The target is UPF0235 protein Metev_0115, from Methanosarcinaceae.

Target sequence: MSLEDAVRKSDNLVVIDISVTPNSKTINVPDNYNQWRNRIEVKLTQKAESGKANNQLIENFSEFFGVNKSSIKITSGEKSSQKSVSVKGLSYDDAVSILKSGLNDLNDL

Starting binder sequence: SAVDRRIERLERDIRILQKKLRAARELQADEPSPATEAEIRALRRGIYAKLQALRAALRERRQ

Predicted structure:
Amino acid sequence: MSLEDAVRKSDNLVVIDISVTPNSKTINVPDNYNQWRNRIEVKLTQKAESGKANNQLIENFSEFFGVNKSSIKITSGEKSSQKSVSVKGLSYDDAVSILKSGLNDLNDL
Amino acid sequence: SAVDRRIERLERDIRILQKKLRAARELQADEPSPATEAEIRALRRGIYAKLQALRAALRERRQ
């Protein structure tokens, strides 16, 4: 499996499968690609309660992709570490290219 | 082409900033400080700006 398989095109949006580690010491969005789980790994500093980690996730993906926060929704796994996030107004090719560039310094390509 | 060279420069610049960010994150995890936290925020903002330029350049190349 490769990073391309963690991203799906759906109508006018893309869906990205992720794995969230809350309560971390730093914000890493994205952090890594996990080929065994086929998920983009993400570290957040907020605790996984009352939607704080979910809000931090949306904010940081908004900044990473350069889209409005309203373009980003959690579409699956809202109360789970294994989530799916949709991004409107972002093409599949752009999403994959930006994610690859955002992870290239990890020497896992 | 000019757009291809711009993409290459942006990818290189992002890679350099990401190496610095990784080092700053390791330092913050080992010896937390407000100065390191501020540096992490600045590196992230710089990376995000270059990612937006990269997205624009990729769209330009496709046209």
């Amino acid at each position: 499996m490769s990073l391309e398989d963690a991203v799906r095109k759906s109508d006018n949006l893309v869906v990205i499968d992720i794995s969230v580690t809350p309560n971390s010491k730093t914000i890493n969005v994205p952090d890594n690609y996990n080929q065994w789980r086929n998920r983009i790994e993400v570290k957040l500093t907020q605790k996984a309660e009352s939607g704080k980690a979910n809000n931090q996730l949306i904010e940081n993906f908004s900044e990473f992709f350069g889209v409005n926060k309203s373009s980003i929704k959690i579409t699956s796994g809202e109360k789970s570490s294994q989530k799916s996030v949709s991004v409107k107004g972002l093409s599949y090719d752009d999403a994959v290219s930006i994610l690859k560039s955002g992870l290239n310094d990890l020497n896992d390509l | 082409s000019a757009v291809d060279r711009r993409i290459e420069r942006l990818e290189r610049d992002i890679r350099i900033l990401q190496k610095k960010l990784r080092a700053a994150r390791e330092l913050q995890a080992d010896e937390p400080s407000p100065a390191t936290e501020a540096e992490i925020r600045a590196l992230r903002r710089g990376i995000y700006a270059k990612l937006q330029a990269l997205r624009a350049a990729l769209r330009e190349r496709r046209q």

Every structure described here, and every gain, loss or tie, is a computational prediction rather than a measurement.

The first candidate carries E11D, in the binder's first helix, and is inferior by the score to the starting design. E11 only grazes the target's S101, yet the shorter aspartate leaves the model without a reliable placement for the binder. So faint a contact does not explain the drop, and the starting design remains the baseline.

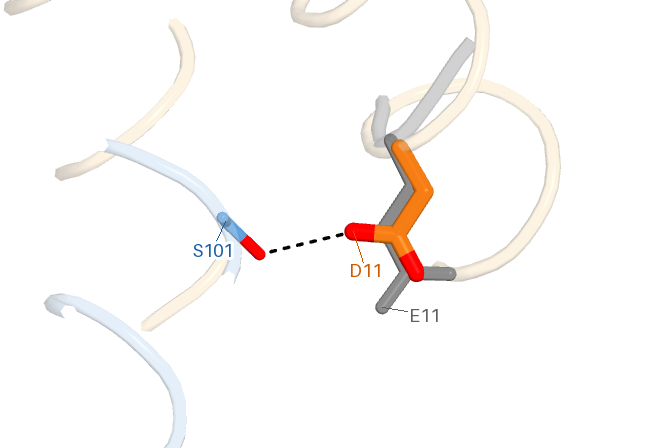
Close-up of E11D near the target's S101, with the old side chain in gray, the new one in orange and target residues in blue. Only one of the repeated predictions is pictured each time, with dashes for its possible hydrogen bonds; the text counts only contacts that most of the models share.

Combining Q18K in the first helix with L51V in the second gives a candidate that is far inferior by the score. In the baseline, Q18 hydrogen bonds to the backbone of the target's S101 and G102 and touches D105, while L51 rests against the target's F64 and S101. The mutant has no dependable docking position. Either the added charge or the shorter, branched valine could be responsible, and neither is kept.

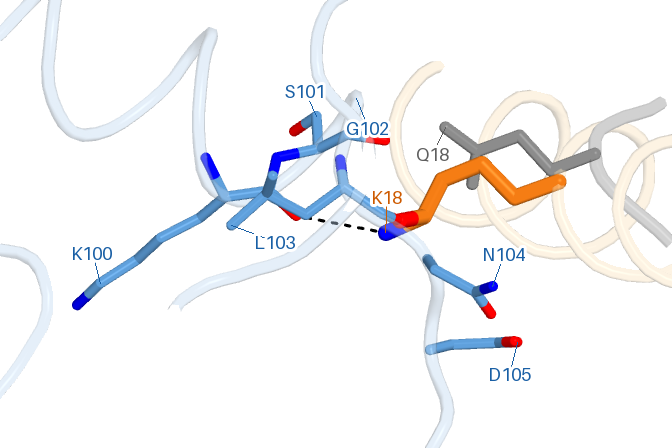
Close-up of Q18K with the target's stretch from K100 to D105.

With Q18F alone, the candidate is superior by the score and becomes the baseline. The glutamine's backbone hydrogen bonds give way to an aromatic ring lying against the target's F64 and G102, which suggests that this site rewards nonpolar coverage. The binder also shifts: its I14 meets the target's S101, and its R22 reaches the G102 backbone and N104. In exchange, binder R25 lets go of the target's N28, and binder R44 leaves I27.

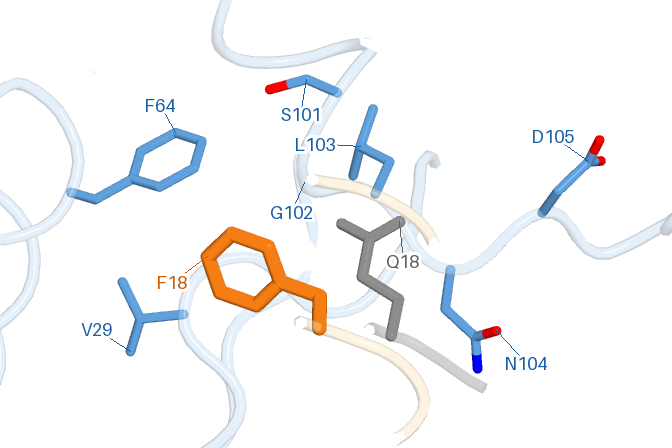
Close-up of Q18F among target residues including V29, F64, S101 and G102.

The next mutation, R22Q, proves far inferior by the score. One helical turn beyond F18, the binder's R22 hydrogen bonds to the backbone of the target's P30 and G102 and lies against N28 and N104. With glutamine, the complex cannot be modelled with confidence. Arginine's length and multiple hydrogen bond donors probably let it bridge parts of the target that glutamine cannot, so R22 stays.

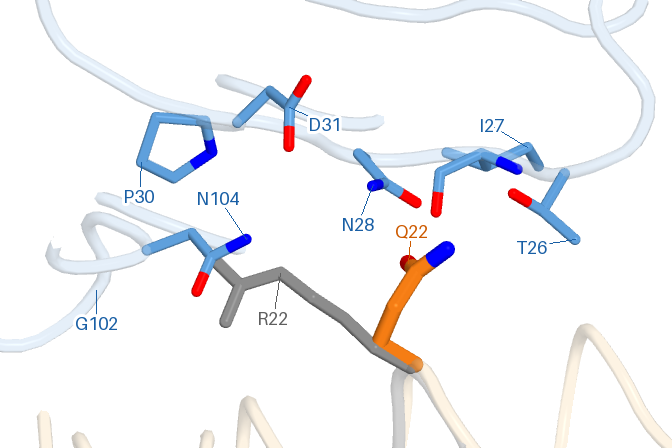
Close-up of R22Q, with the variant laid onto the earlier design's pose, near the target's N28, P30, G102 and N104.

R12L and Y48R together yield a candidate superior by the score, and both pass into the baseline. Position 12, on the first helix, has no lasting contact with the target as either residue. On the second helix, Y48 only skims the target's E63 and G66, whereas R48 forms a salt bridge with E63. Binder R15 also comes to rest on the target's S101. The new charge pair is a plausible source of the gain, but it is not tested apart from R12L.

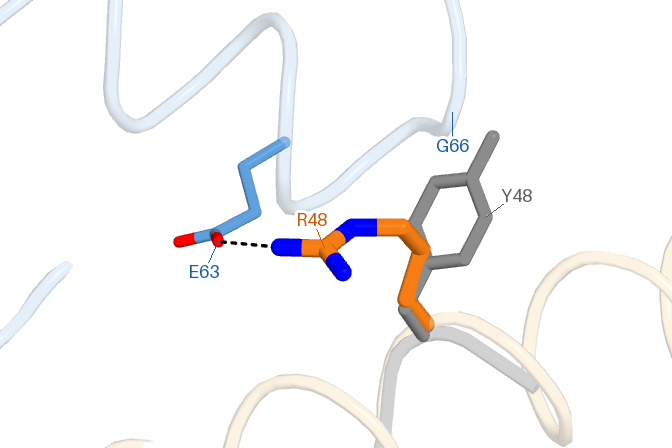
Close-up of Y48R beside the target's E63 and G66.

A candidate with F18E is far inferior by the score. The ring that covers the target's F64 and G102 is gone, and no trustworthy binding arrangement emerges. A carboxylate is costly to strip of water, and this patch likely offers it little in return. The baseline keeps F18.

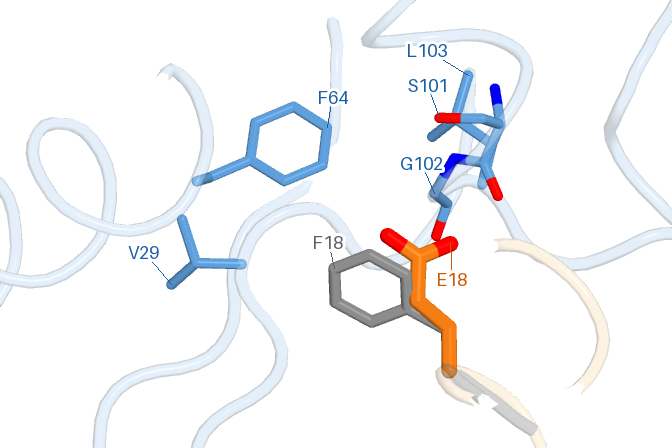
Close-up of F18E, with the variant laid onto the earlier design's pose, near the target's V29, F64 and G102.

L58T, late in the second helix, is inferior by the score and is dropped. The leucine lies against the target's D94 and S97, while the threonine hydrogen bonds to D94. Binder E11 gains a hydrogen bond to S97, but binder L54 loses the target's I98 and binder R55 loses its bond to the F65 backbone. The new polar contacts apparently do not make up for the close fit that leucine supports.

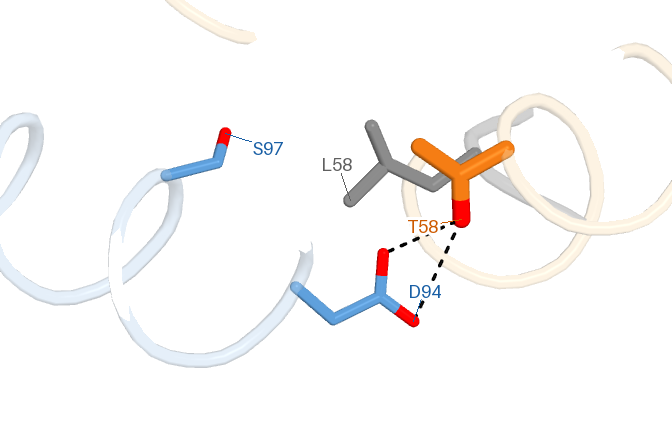
Close-up of L58T with the target's D94 and S97.

When F18Y and R22N are made together, the candidate is far inferior by the score, and the baseline stands. Y18 still covers the target's F64 and G102. N22, however, trades the arginine's contacts with the G102 backbone and N104 for a hydrogen bond to the target's N28. Although binder E11 bonds to S97, the binder's R25, R55 and R62 lose contacts with the target's I27, G66 and S91, respectively. The result with R22Q casts suspicion on the shortened side chain at 22, but the tyrosine's hydroxyl may share the blame.

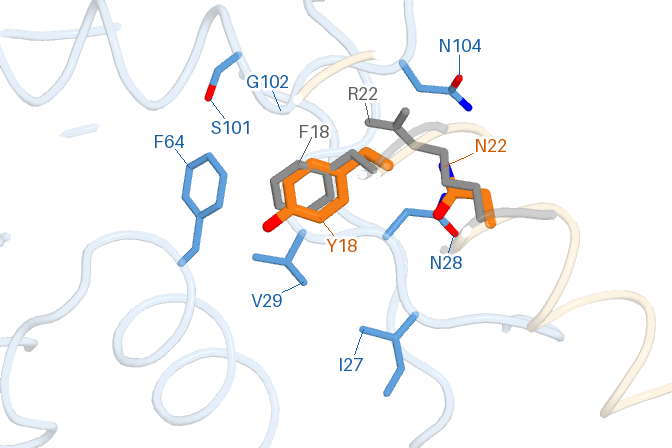
Close-up of R22N and F18Y near the target's N28, F64, G102 and N104.

By the score, L58V is far inferior to the baseline. Where leucine sits firmly on the target's D94 and S97, valine just brushes those two and D93. The salt bridge to D94 passes from binder R62 to binder R55, and binder E11 again bonds to S97. Valine and threonine are both shorter than leucine and branch close to the backbone, which suits a helix less well, so reach and shape seem to matter more here than being nonpolar. L58 is retained.

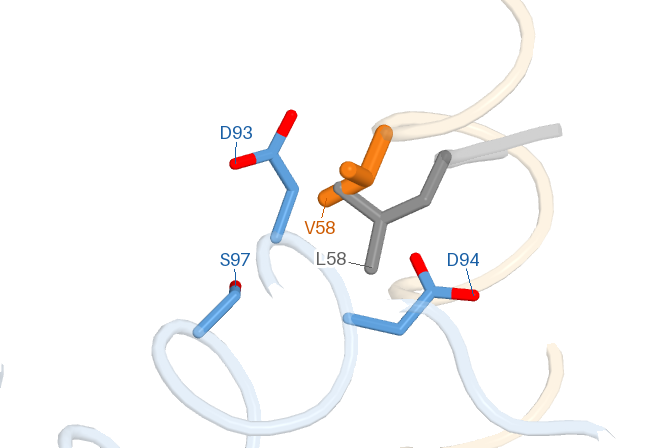
Close-up of L58V with the target's D93, D94 and S97.

The candidate carrying R15F, in the first helix, comes out far inferior by the score and is set aside. R15 leans on the target's S101, and the two also share a hydrogen bond between their backbones. F15 touches N104 instead. Binder R22 moves from the target's G102 backbone to P30 and D31, and binder R62 loses its bond to S91. A rigid ring may suit this polar edge less well than a flexible, charged chain, though the contacts do not clearly account for so large a fall.

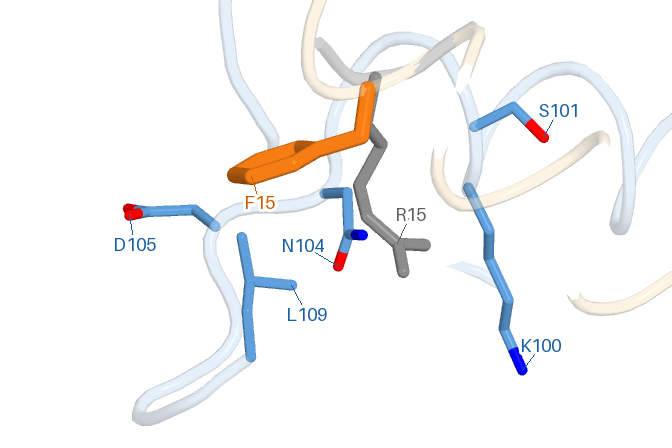
Close-up of R15F near the target's K100, S101, N104 and D105.

R22E paired with L58I is far inferior by the score. The baseline's R22 engages the target's G102 backbone and N104, and its L58 rests on D94 and S97, but the double mutant cannot be placed reliably. Glutamate cannot donate hydrogen bonds as arginine does, and it brings negative charge near the target's D31. Isoleucine has the same early branching as valine and threonine. Either could do the damage, and neither is carried forward.

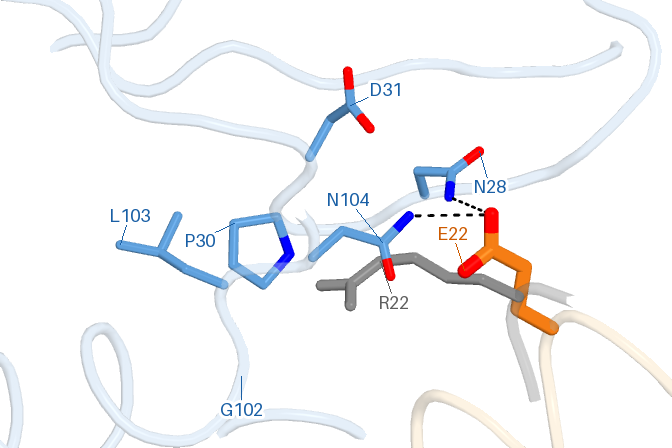
Close-up of R22E near the target's P30, D31, G102 and N104.

Mutation L51Y, midway along the second helix, makes the candidate far inferior by the score. L51 touches the target's F64, while Y51 hydrogen bonds to the F64 backbone and spreads across F64, F65 and G66. The binder shifts, and its R22, R25 and R44 find new polar partners in the target's D31, N60 and E59. However, binder I14 leaves the target's S101, and both F18 and R22 leave G102. The bulky ring seems to win local contacts by levering the first helix off its seat, and the baseline is unchanged.

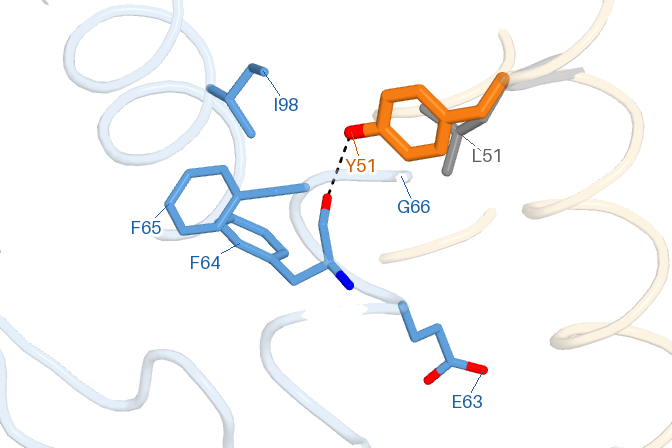
Close-up of L51Y, with the old binder laid onto the new pose, near the target's F64, F65 and G66.

A candidate combining F18K and R48Q is far inferior by the score. It removes both the binder's ring on the target's F64 and G102 and its salt bridge to E63, and the model finds no convincing complex. The result agrees with the earlier signs that position 18 tolerates charge poorly, but the two effects cannot be separated. Both mutations are discarded.

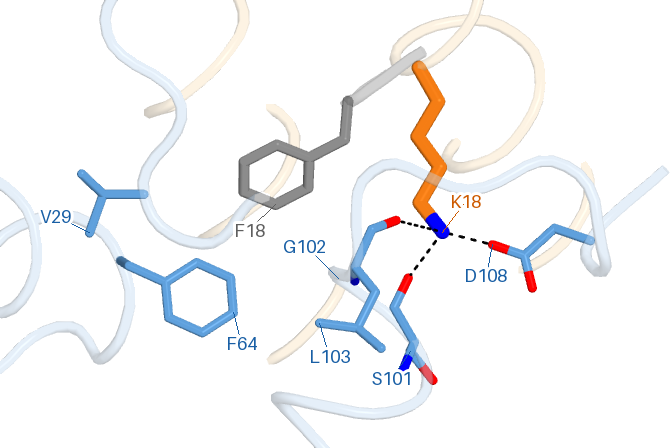
Close-up of F18K among target residues including V29, F64 and G102.

F18T on its own is inferior by the score, so phenylalanine stays. Threonine gives up the contact with the target's F64 and only just reaches S101 and G102, while binder R22 adds a hydrogen bond to the target's D31 backbone. The penalty is milder than with glutamate, suggesting that leaving this patch underfilled costs less than putting a charge into it.

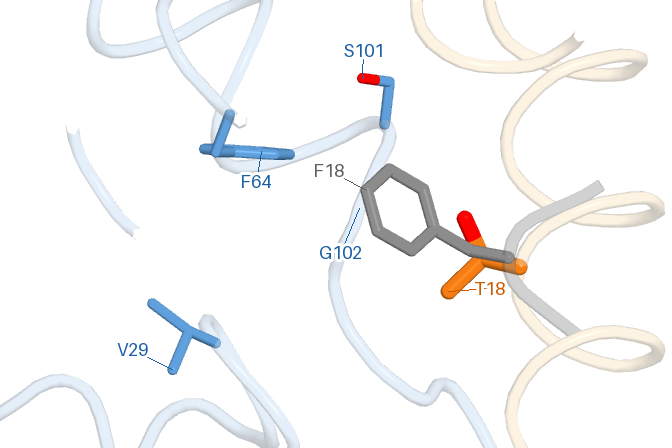
Close-up of F18T with the target's V29, F64, S101 and G102.

With L51S, the candidate is far superior by the score and takes over as the baseline. In place of leucine's nonpolar contact with the target's F64, serine hydrogen bonds to the F64 backbone and touches F65. Binder F18 now extends to the target's V29, E11 bonds to S97, and R15 moves from S101 to N104. Binder R22 loses the G102 backbone, and binder L54 loses I98. Tyrosine bonds to the same F64 backbone, so the likely advantage is making that bond with very little bulk, which may let the helices settle more comfortably.

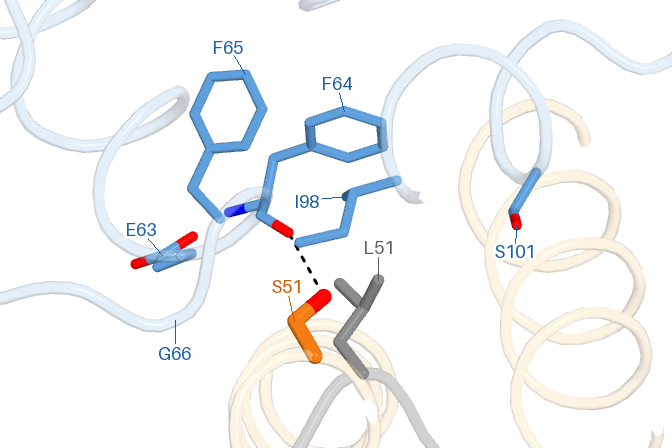
Close-up of L51S near the target's F64, F65, I98 and S101.

R44N, early in the second helix, is about level with the baseline by the score and is not adopted. R44 forms salt bridges with the target's E59 and E63, whereas N44 simply rests against E63. Binder R48 picks up a salt bridge to E63 and a contact with G66, and binder Q52 bonds to the G66 backbone. These neighbors may compensate for the lost charge pairs.

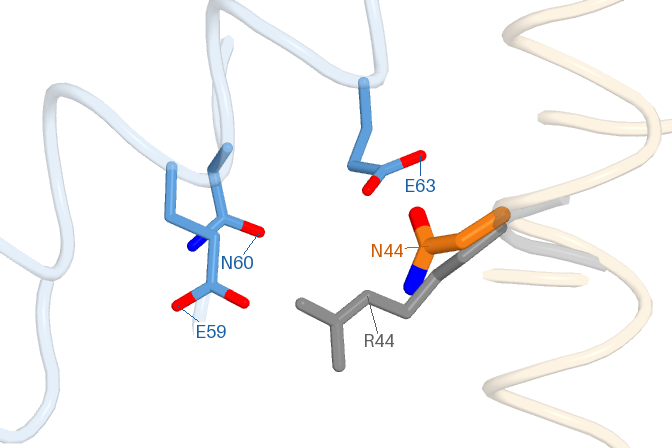
Close-up of R44N with the target's E59, N60 and E63.

The best design overall carries R12L, Q18F, Y48R and L51S. It is far superior by the score to the starting design, and its interface is predicted with confidence.

Final binder sequence: SAVDRRIERLELDIRILFKKLRAARELQADEPSPATEAEIRALRRGIRAKSQALRAALRERRQ

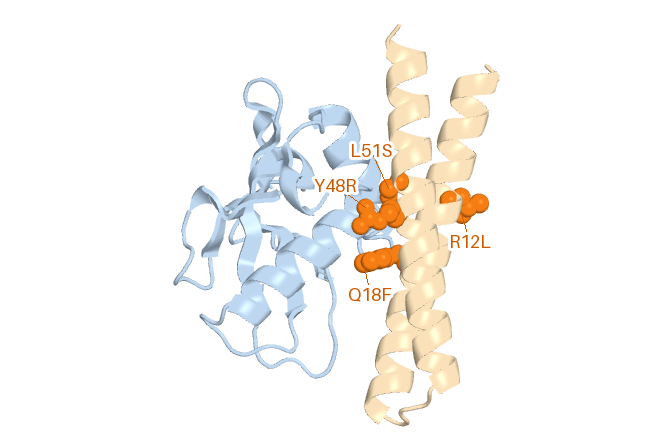
The whole final complex, with the target in pale blue, the binder in pale orange and the side chains that differ from the start as orange spheres.

The predictions favor a binder that surrounds the target's F64 with two different kinds of side chain. At binder position 18, phenylalanine covers the target's V29, P30, F64 and G102, and small or charged replacements fare worse. At position 51, a small serine bonds to the F64 backbone, while a bulky tyrosine appears to displace the binder. Position 58 favors leucine against the target's D94 over threonine or valine.

Around this center, the modelled interface relies on the binder's arginines. R22 reaches the backbone of the target's P30 and D31, and every candidate that replaces it is far inferior by the score. R15 is preferred to phenylalanine near the target's S101 and N104, and nearby E11, which bonds to S97, is best left unshortened. R55 and R62 flank the target's D94, though neither is tested by mutation. R44 and R48 face the acidic E59 and E63 region, where R44 appears replaceable when R48 is present. Above all, the predictions argue against charge at 18, a shorter or acidic residue at 22, bulk at 51 and branching close to the backbone at 58.